# Mutations at the interface of a helical minibinder and EutP

## The starting design

The target was the ethanolamine utilization protein EutP from Peptococcus niger, possibly a single domain of it, and the binder was an 84-residue minibinder.

Target sequence: MKRRVMIIGPEGSGKSYLAHLLEGSEAPLGKRQDPIYGSCTIDVPAAYLEHRWMAHHLIAMAQNQAACLVLLADADRNRQVYSHGFAKLFSCPTYGVVNLKDHEGKNTGFGRAQLVEAGVDKIFVVDFTVGESMQVFLDAIREAVREG

Starting binder sequence: HSPEELAREIRRLIRQLRRLLRRLRRLLRRNKGASREVRTDYANARKFLRELIKESRKNPEEARTFIAAMRFLVRFIRYLIREA

In silico complex, binder last:
């Protein structure tokens, strides 16, 4: 059974854009680009982060369904979304991602600190609109899917 | 969207989820070779739906949150049906 990249994050964090990018469905207006991944994703609604009891179902689902878990944080908004140690509840690799959203030069300190506190295995700071910034993160995803 | 419209959507989703879970249960009963992973996901989905129903009734002001979770659960159970 093929495991998927499970993506969580607050509303507006780029969750759906990343899911489309990983599924290879992204195409620029008027142009075609080969997809970087052909793997399936699970785009978890932000609602799961709003109530602690919902996280129990998310953890249970990830045990069978996740090759890795991607936790998104904003670069430009200081919103606490993940509790201390949240990522440690998952048995799969966990990757924290701060998406710059064209806000290079913004302070990423809050997003990074939140992901450190959550206990992710690795943190990436990327811009989803700049493919070169994504490469190391995408390689980590690809490796997790191969090994899962 | 009015509170009445949101409440109607929640009731519709609950009916849909119950039908999907009954279908999945029947498939799992017939297919003794179905993976343990699908069976555990089924049991967890049933438990989660009970909590969603309970909390949606206690907290009608959060209807949009529960609708989002229920719609995702519909997608997940449909996936499990395909895997069964």

Nothing was measured in the laboratory: the structures were computed, and each effect was judged from a prediction of the interface.

The binder faced the target with its second and third helices. On the second, Phe48 lay against a largely aromatic helical patch of the target, while Glu51, Leu52 and Glu55 gathered around target Trp53. Further back, binder Glu37, Thr40 and Asp41 hydrogen-bonded to target Asn64. The third helix laid Phe66, Phe72, Phe76 and Tyr79 along a surface running from target Trp53 to Arg4.

Each variant was made from the best design so far, called the template, and was compared with it.

## Around target Trp53 and Tyr48

The first variant carried alanine in place of binder Leu52, which rested on target Trp53. The modelled interface was essentially unchanged, and the starting design remained the template. Alanine still reached Trp53, suggesting that a methyl group was enough here. Elsewhere, the salt bridge from binder Glu37 to target Arg3 disappeared.

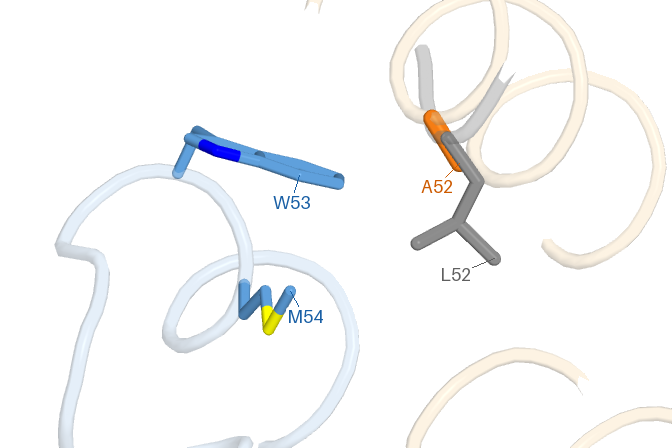
Alanine in place of binder Leu52 near target Trp53 and Met54, with the old side chain in gray, the new one in orange and target residues in blue. Dashes in these pictures mark polar contacts in a single prediction; the description keeps to bonds found in a majority of the models.

Next came isoleucine in place of binder Glu55, another neighbour of target Trp53. The modelled interface deteriorated sharply, and the mutation was dropped. The binder could not be placed reliably, so no new contacts could be read. A flexible side chain with a polar tip may have suited the edge of the ring better than a rigid, branched one.

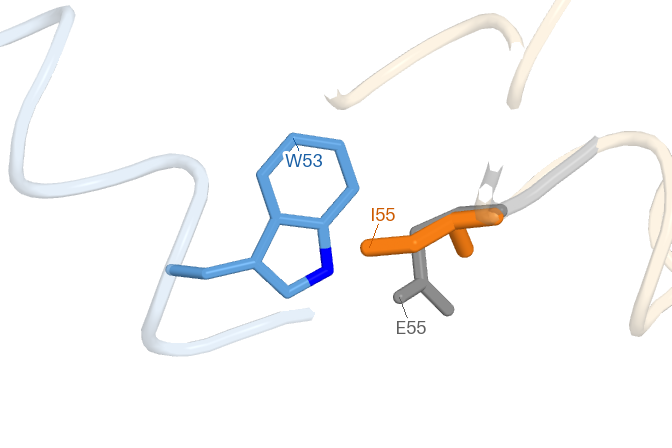
Isoleucine in place of binder Glu55 beside target Trp53, with the variant superimposed on the earlier design's pose.

Binder Phe72 sat among target Ile42, Val44, Pro45, Tyr48 and Met61. Methionine in place of Phe72 caused a large deterioration of the modelled interface and was not kept. The position of the binder became uncertain. Since methionine is also hydrophobic, this hollow probably needed the breadth and rigidity of a ring as well.

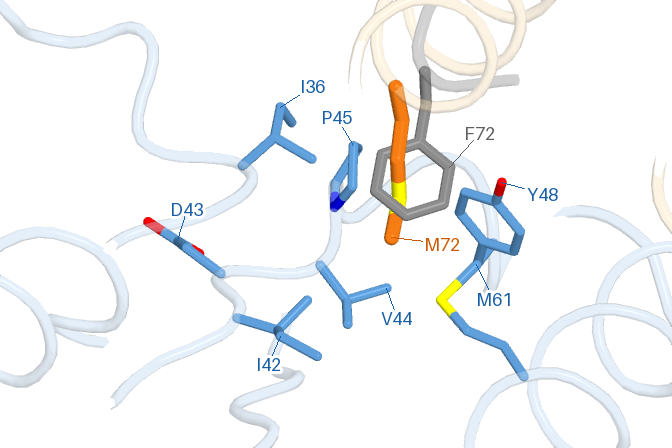
Methionine in place of binder Phe72, with target Ile42, Val44, Pro45, Tyr48 and Met61 among the residues drawn.

Another variant had serine in place of binder Phe48, whose ring touched target Tyr48, Trp53, Met54 and His57. Here too the modelled interface deteriorated greatly, leaving the template as it was. No dependable binding arrangement emerged, most likely because a small polar residue left the aromatic patch uncovered.

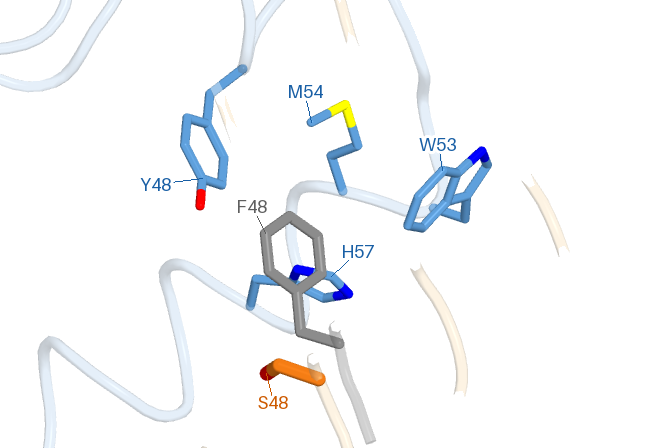
Serine in place of binder Phe48, shown with target Tyr48, Trp53, Met54 and His57.

Isoleucine was then tested in place of binder Phe66, which lay against target Trp53 and Met54. A severe deterioration of the modelled interface ruled it out. Ile66 made no consistent contact with the target, which suggested that a shorter, branched side chain could not span the distance covered by the ring.

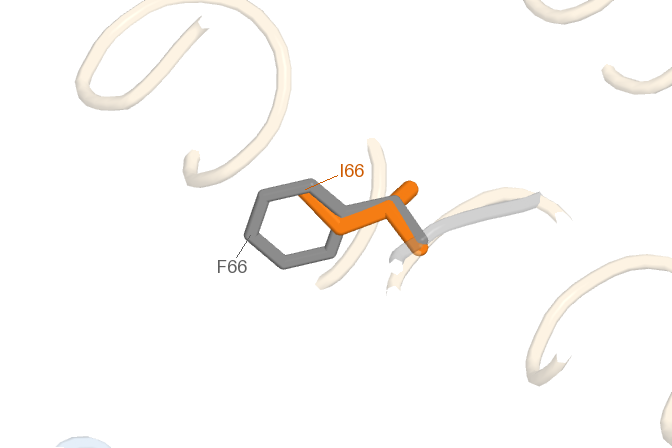
Isoleucine in place of binder Phe66, with the earlier binder superimposed on the new pose and no target residue drawn.

With alanine in place of Phe66, the same binder position facing target Trp53 and Met54 was reduced to a methyl group. The modelled interface again deteriorated markedly, and phenylalanine stayed. This variant could not be positioned with confidence. Together, the two mutations pointed to a need for a large, probably aromatic side chain.

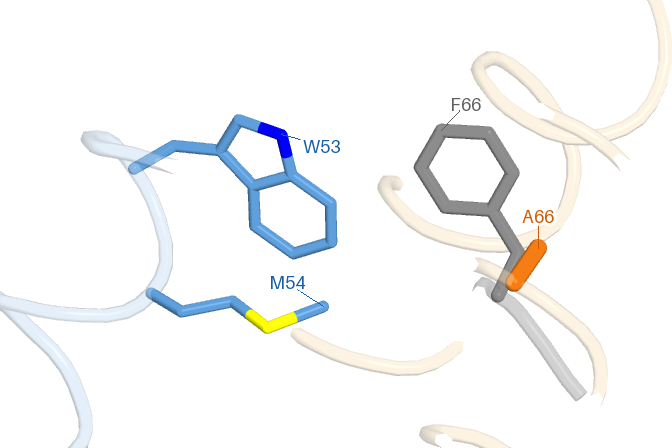
Alanine in place of binder Phe66, shown with target Trp53 and Met54.

## Along target Asn64, His57 and Met61

Binder Glu37 formed a salt bridge with target Arg3, lay against target Asn64 and hydrogen-bonded to it through the backbone. Methionine in place of Glu37 left the modelled interface about level and was not adopted. It preserved both interactions with Asn64 and exchanged the salt bridge for contact with target Met1. The charge pair apparently mattered little, in keeping with its harmless loss in the Leu52 variant.

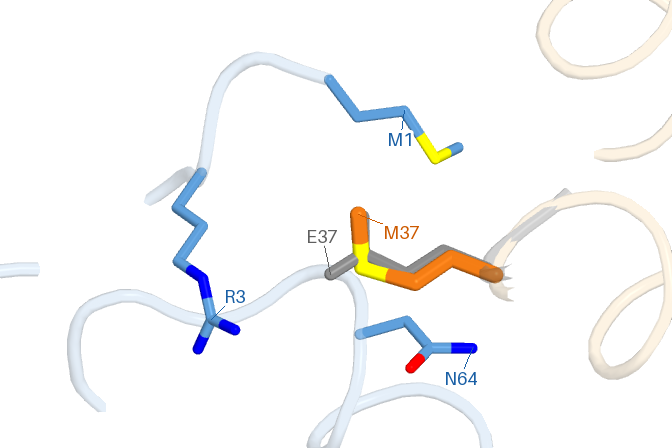
Methionine in place of binder Glu37, shown with target Met1, Arg3 and Asn64.

The next mutation was asparagine in place of binder Ala45, which only grazed target His57. The modelled interface improved, and this variant became the template. Asn45 formed a hydrogen bond with His57. The amide probably helped by reaching a polar ring that alanine could neither fully meet nor bond with.

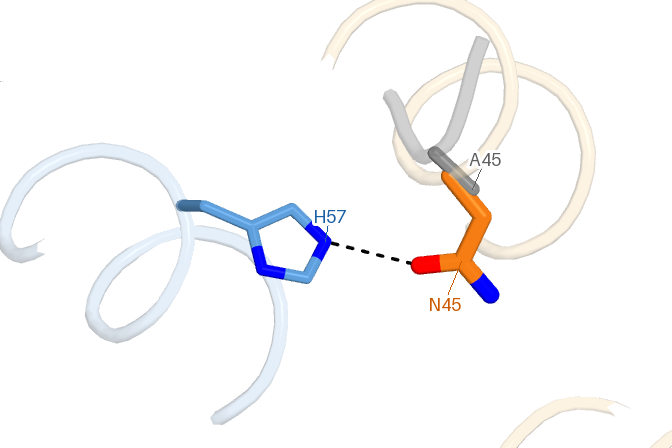
Asparagine in place of binder Ala45 beside target His57.

In the new template, binder Phe76 contacted target Tyr37, Met61 and Gln65. Glutamine in place of Phe76 improved the modelled interface further and was carried forward. Gln76 retained only the contact with Met61. Elsewhere, the hydrogen bonds from binder Thr65 to target Glu50 and from binder Tyr79 to target Arg4 were lost, as was the contact of binder Phe66 with target Trp53. The contacts therefore did not explain the gain, although an amide may have suited the partly polar surroundings.

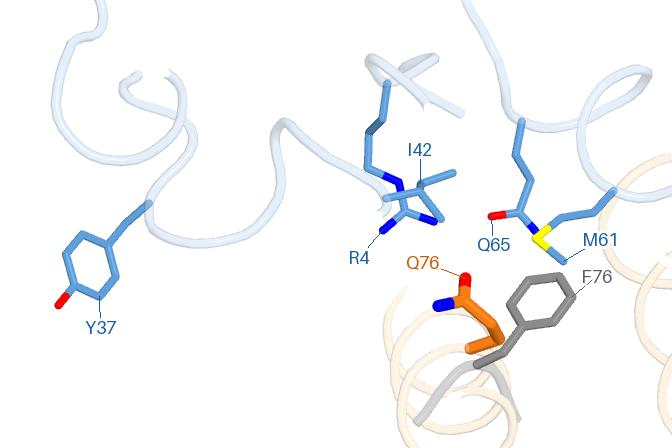
Glutamine in place of binder Phe76, shown with target Arg4, Tyr37, Ile42, Met61 and Gln65.

## The aromatic patch and the ends of the third helix

One variant combined methionine in place of binder Phe48, on the patch of target Tyr48, Trp53, Met54 and His57, with arginine in place of binder Gln76, on target Met61. The modelled interface deteriorated steeply, and both mutations were discarded. Met48 touched the same residues as the ring had. Arg76 met target Ile42 and hydrogen-bonded to target Gln65, but brought its positive charge close to target Arg4. Binder Thr65 regained its bond to target Glu50. Charge repulsion, loss of the ring or both could have been responsible.

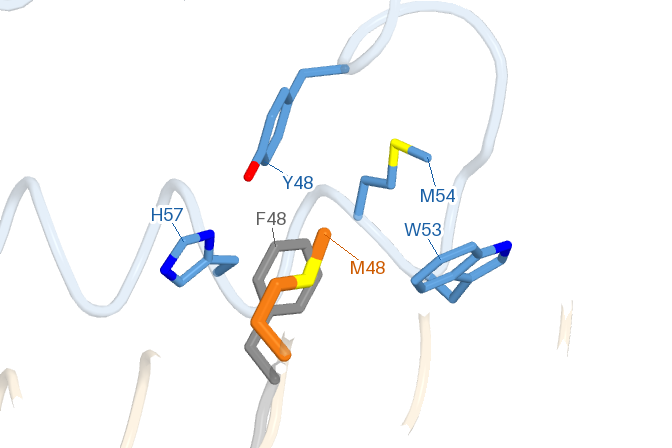
Methionine in place of binder Phe48, shown with target Tyr48, Trp53, Met54 and His57.

A second pairing put serine in place of binder Thr65, which touched target Ala47 and His51, and phenylalanine in place of binder Tyr79, which touched target Met1, Arg4 and Gln65. With these the modelled interface improved, and both entered the template. Ser65 hydrogen-bonded to target Glu50 and stayed against His51, while Phe79 kept Met1 and Arg4. Binder Thr40 recovered its bond to target Asn64. Binder Glu62 and Phe66 now leaned on His51, although Glu62 lost its hydrogen bond there. Trimming a methyl and a hydroxyl may have let the helix settle more closely, but neither mutation could be credited alone.

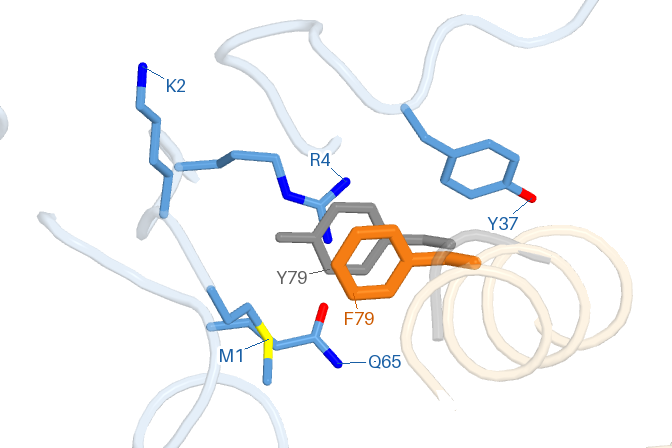
Phenylalanine in place of binder Tyr79, shown with target Met1, Lys2, Arg4, Tyr37 and Gln65.

## From target Ala60 to His51

Binder Asn44 made only marginal contact with target His57 and Ala60. With alanine in place of Asn44, the modelled interface neither improved nor deteriorated appreciably, so the template stood. Ala44 was similarly remote, and the position probably contributed little. New contacts from binder Lys47 to target His56 and from binder Glu83 to target Met1 brought no evident benefit.

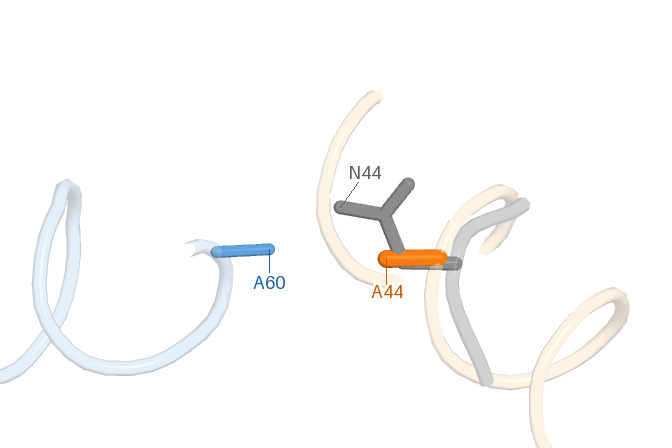
Alanine in place of binder Asn44 near target Ala60.

Alanine in place of binder Ser65 was then paired with arginine in place of binder Gln76. In the template, Ser65 bonded to target Glu50 and touched His51, while Gln76 touched target Met61 and now also bonded to Gln65. The modelled interface deteriorated, and neither mutation was retained. Ala65 could not bond to Glu50 and only brushed its neighbours. Arg76 kept the bond to Gln65 but exchanged Met61 for Ile42. Binder Thr40 still touched target Asn64 without bonding to it, and binder Phe66 left target His51. The missing hydroxyl and the arginine were both plausible causes.

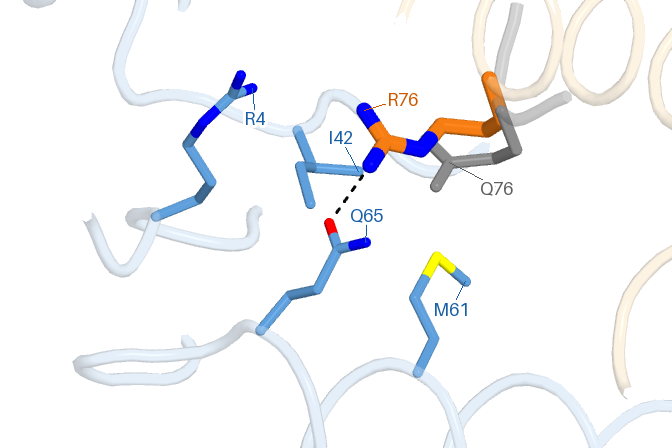
Arginine in place of binder Gln76, shown with target Arg4, Ile42, Met61 and Gln65.

The following variant had isoleucine in place of binder Ser35, a loop residue without a stable target partner, and tyrosine in place of binder Phe66, which now lay on target His51 and Met54. The modelled interface held steady, and the template was not replaced. Ile35 and binder Glu83 both reached target Met1, and Tyr66 reproduced the contacts of phenylalanine. This fitted the idea that position 66 needed a ring, with room for an added hydroxyl.

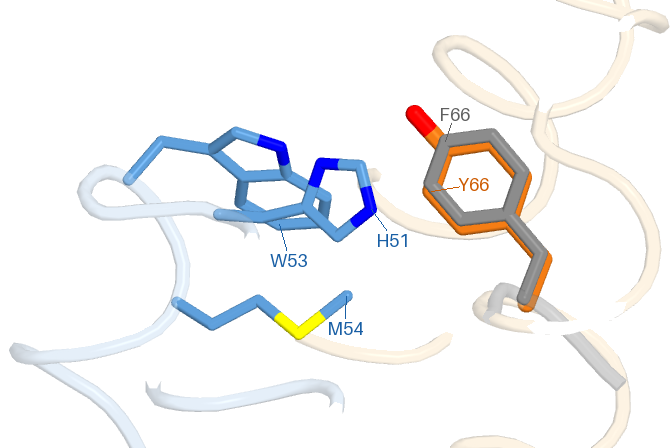
Tyrosine in place of binder Phe66, shown with target His51, Trp53 and Met54.

## Target Asn64, Gln65 and the Tyr48 patch

Binder Asp41 lay against target Asn64 and hydrogen-bonded to both Asn64 and Gln65. Alanine in place of Asp41 made little difference to the modelled interface and was not taken up. Ala41 scarcely reached either residue, and binder Thr40 exchanged its bond to Asn64 for simple contact. Binder Gln76 turned from target Met61 and Gln65 to bond with Arg4. These peripheral hydrogen bonds seemed replaceable, perhaps because water can satisfy such groups almost as well.

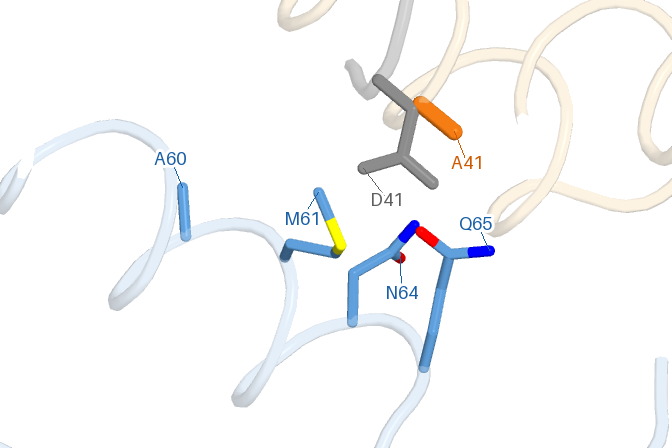
Alanine in place of binder Asp41, shown with target Ala60, Met61, Asn64 and Gln65.

Asparagine was placed at the binder's aromatic contact with target Tyr48, Trp53, Met54 and His57, in place of Phe48. The resulting deterioration of the modelled interface was large, and the mutation was rejected. Asn48 hydrogen-bonded to Tyr48 and touched His57 but no longer reached Trp53 or Met54. Binder Asn45 lost its bond to target His57, binder Ala69 left target Met54, and binder Glu62 returned from resting on target His51 to bonding with it. As the serine variant had suggested, a small polar group was probably no substitute for broad coverage by a ring.

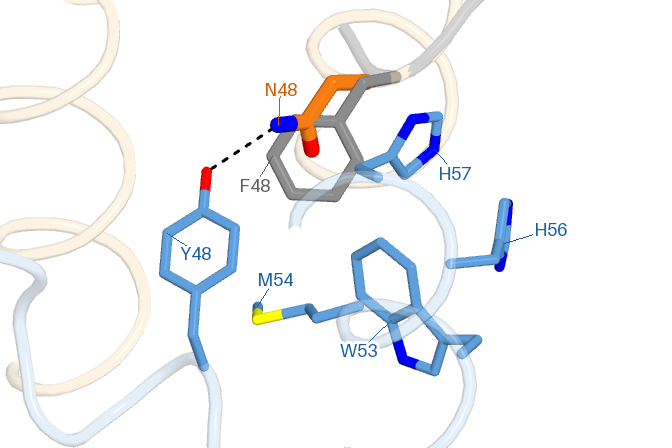
Asparagine in place of binder Phe48, shown with target Tyr48, Trp53, Met54, His56 and His57.

## The final design

The best design overall carried asparagine in place of Ala45, serine in place of Thr65, glutamine in place of Phe76 and phenylalanine in place of Tyr79. Its modelled interface was greatly improved over that of the starting design and was predicted with confidence.

Final binder sequence: HSPEELAREIRRLIRQLRRLLRRLRRLLRRNKGASREVRTDYANNRKFLRELIKESRKNPEEARSFIAAMRFLVRQIRFLIREA

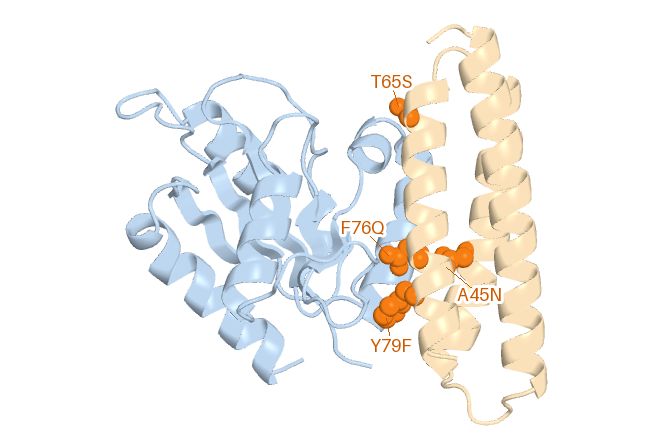
The whole final complex, with the target in pale blue, the binder in pale orange and the side chains that differ from the start as orange spheres.

## What the predictions favored against EutP

The predictions favored an aromatic core on the binder: Phe48 over target Tyr48, Trp53, Met54 and His57; Phe72 in the hollow formed by target Ile42, Val44, Pro45, Tyr48 and Met61; and phenylalanine or tyrosine at position 66 beside target Met54 and His51. Every variant that removed one of these rings deteriorated greatly. Glutamate was also strongly preferred to isoleucine at binder position 55, next to target Trp53.

Around that core, the predictions favored neutral polar side chains, namely binder Asn45 facing target His57 and binder Gln76 near target Met61 and Gln65. Binder Ser65, bonded to target Glu50, and Phe79, against target Met1 and Arg4, were favored as a pair. Arginine at position 76, near target Arg4, looked best avoided, although it was never tested alone.

Binder positions 35, 37, 41, 44 and 52 tolerated the mutations tried, and extra contact with target Met1 brought no predicted gain. Overall, the predictions favored preserving the three core rings and adjusting the polar fit around them.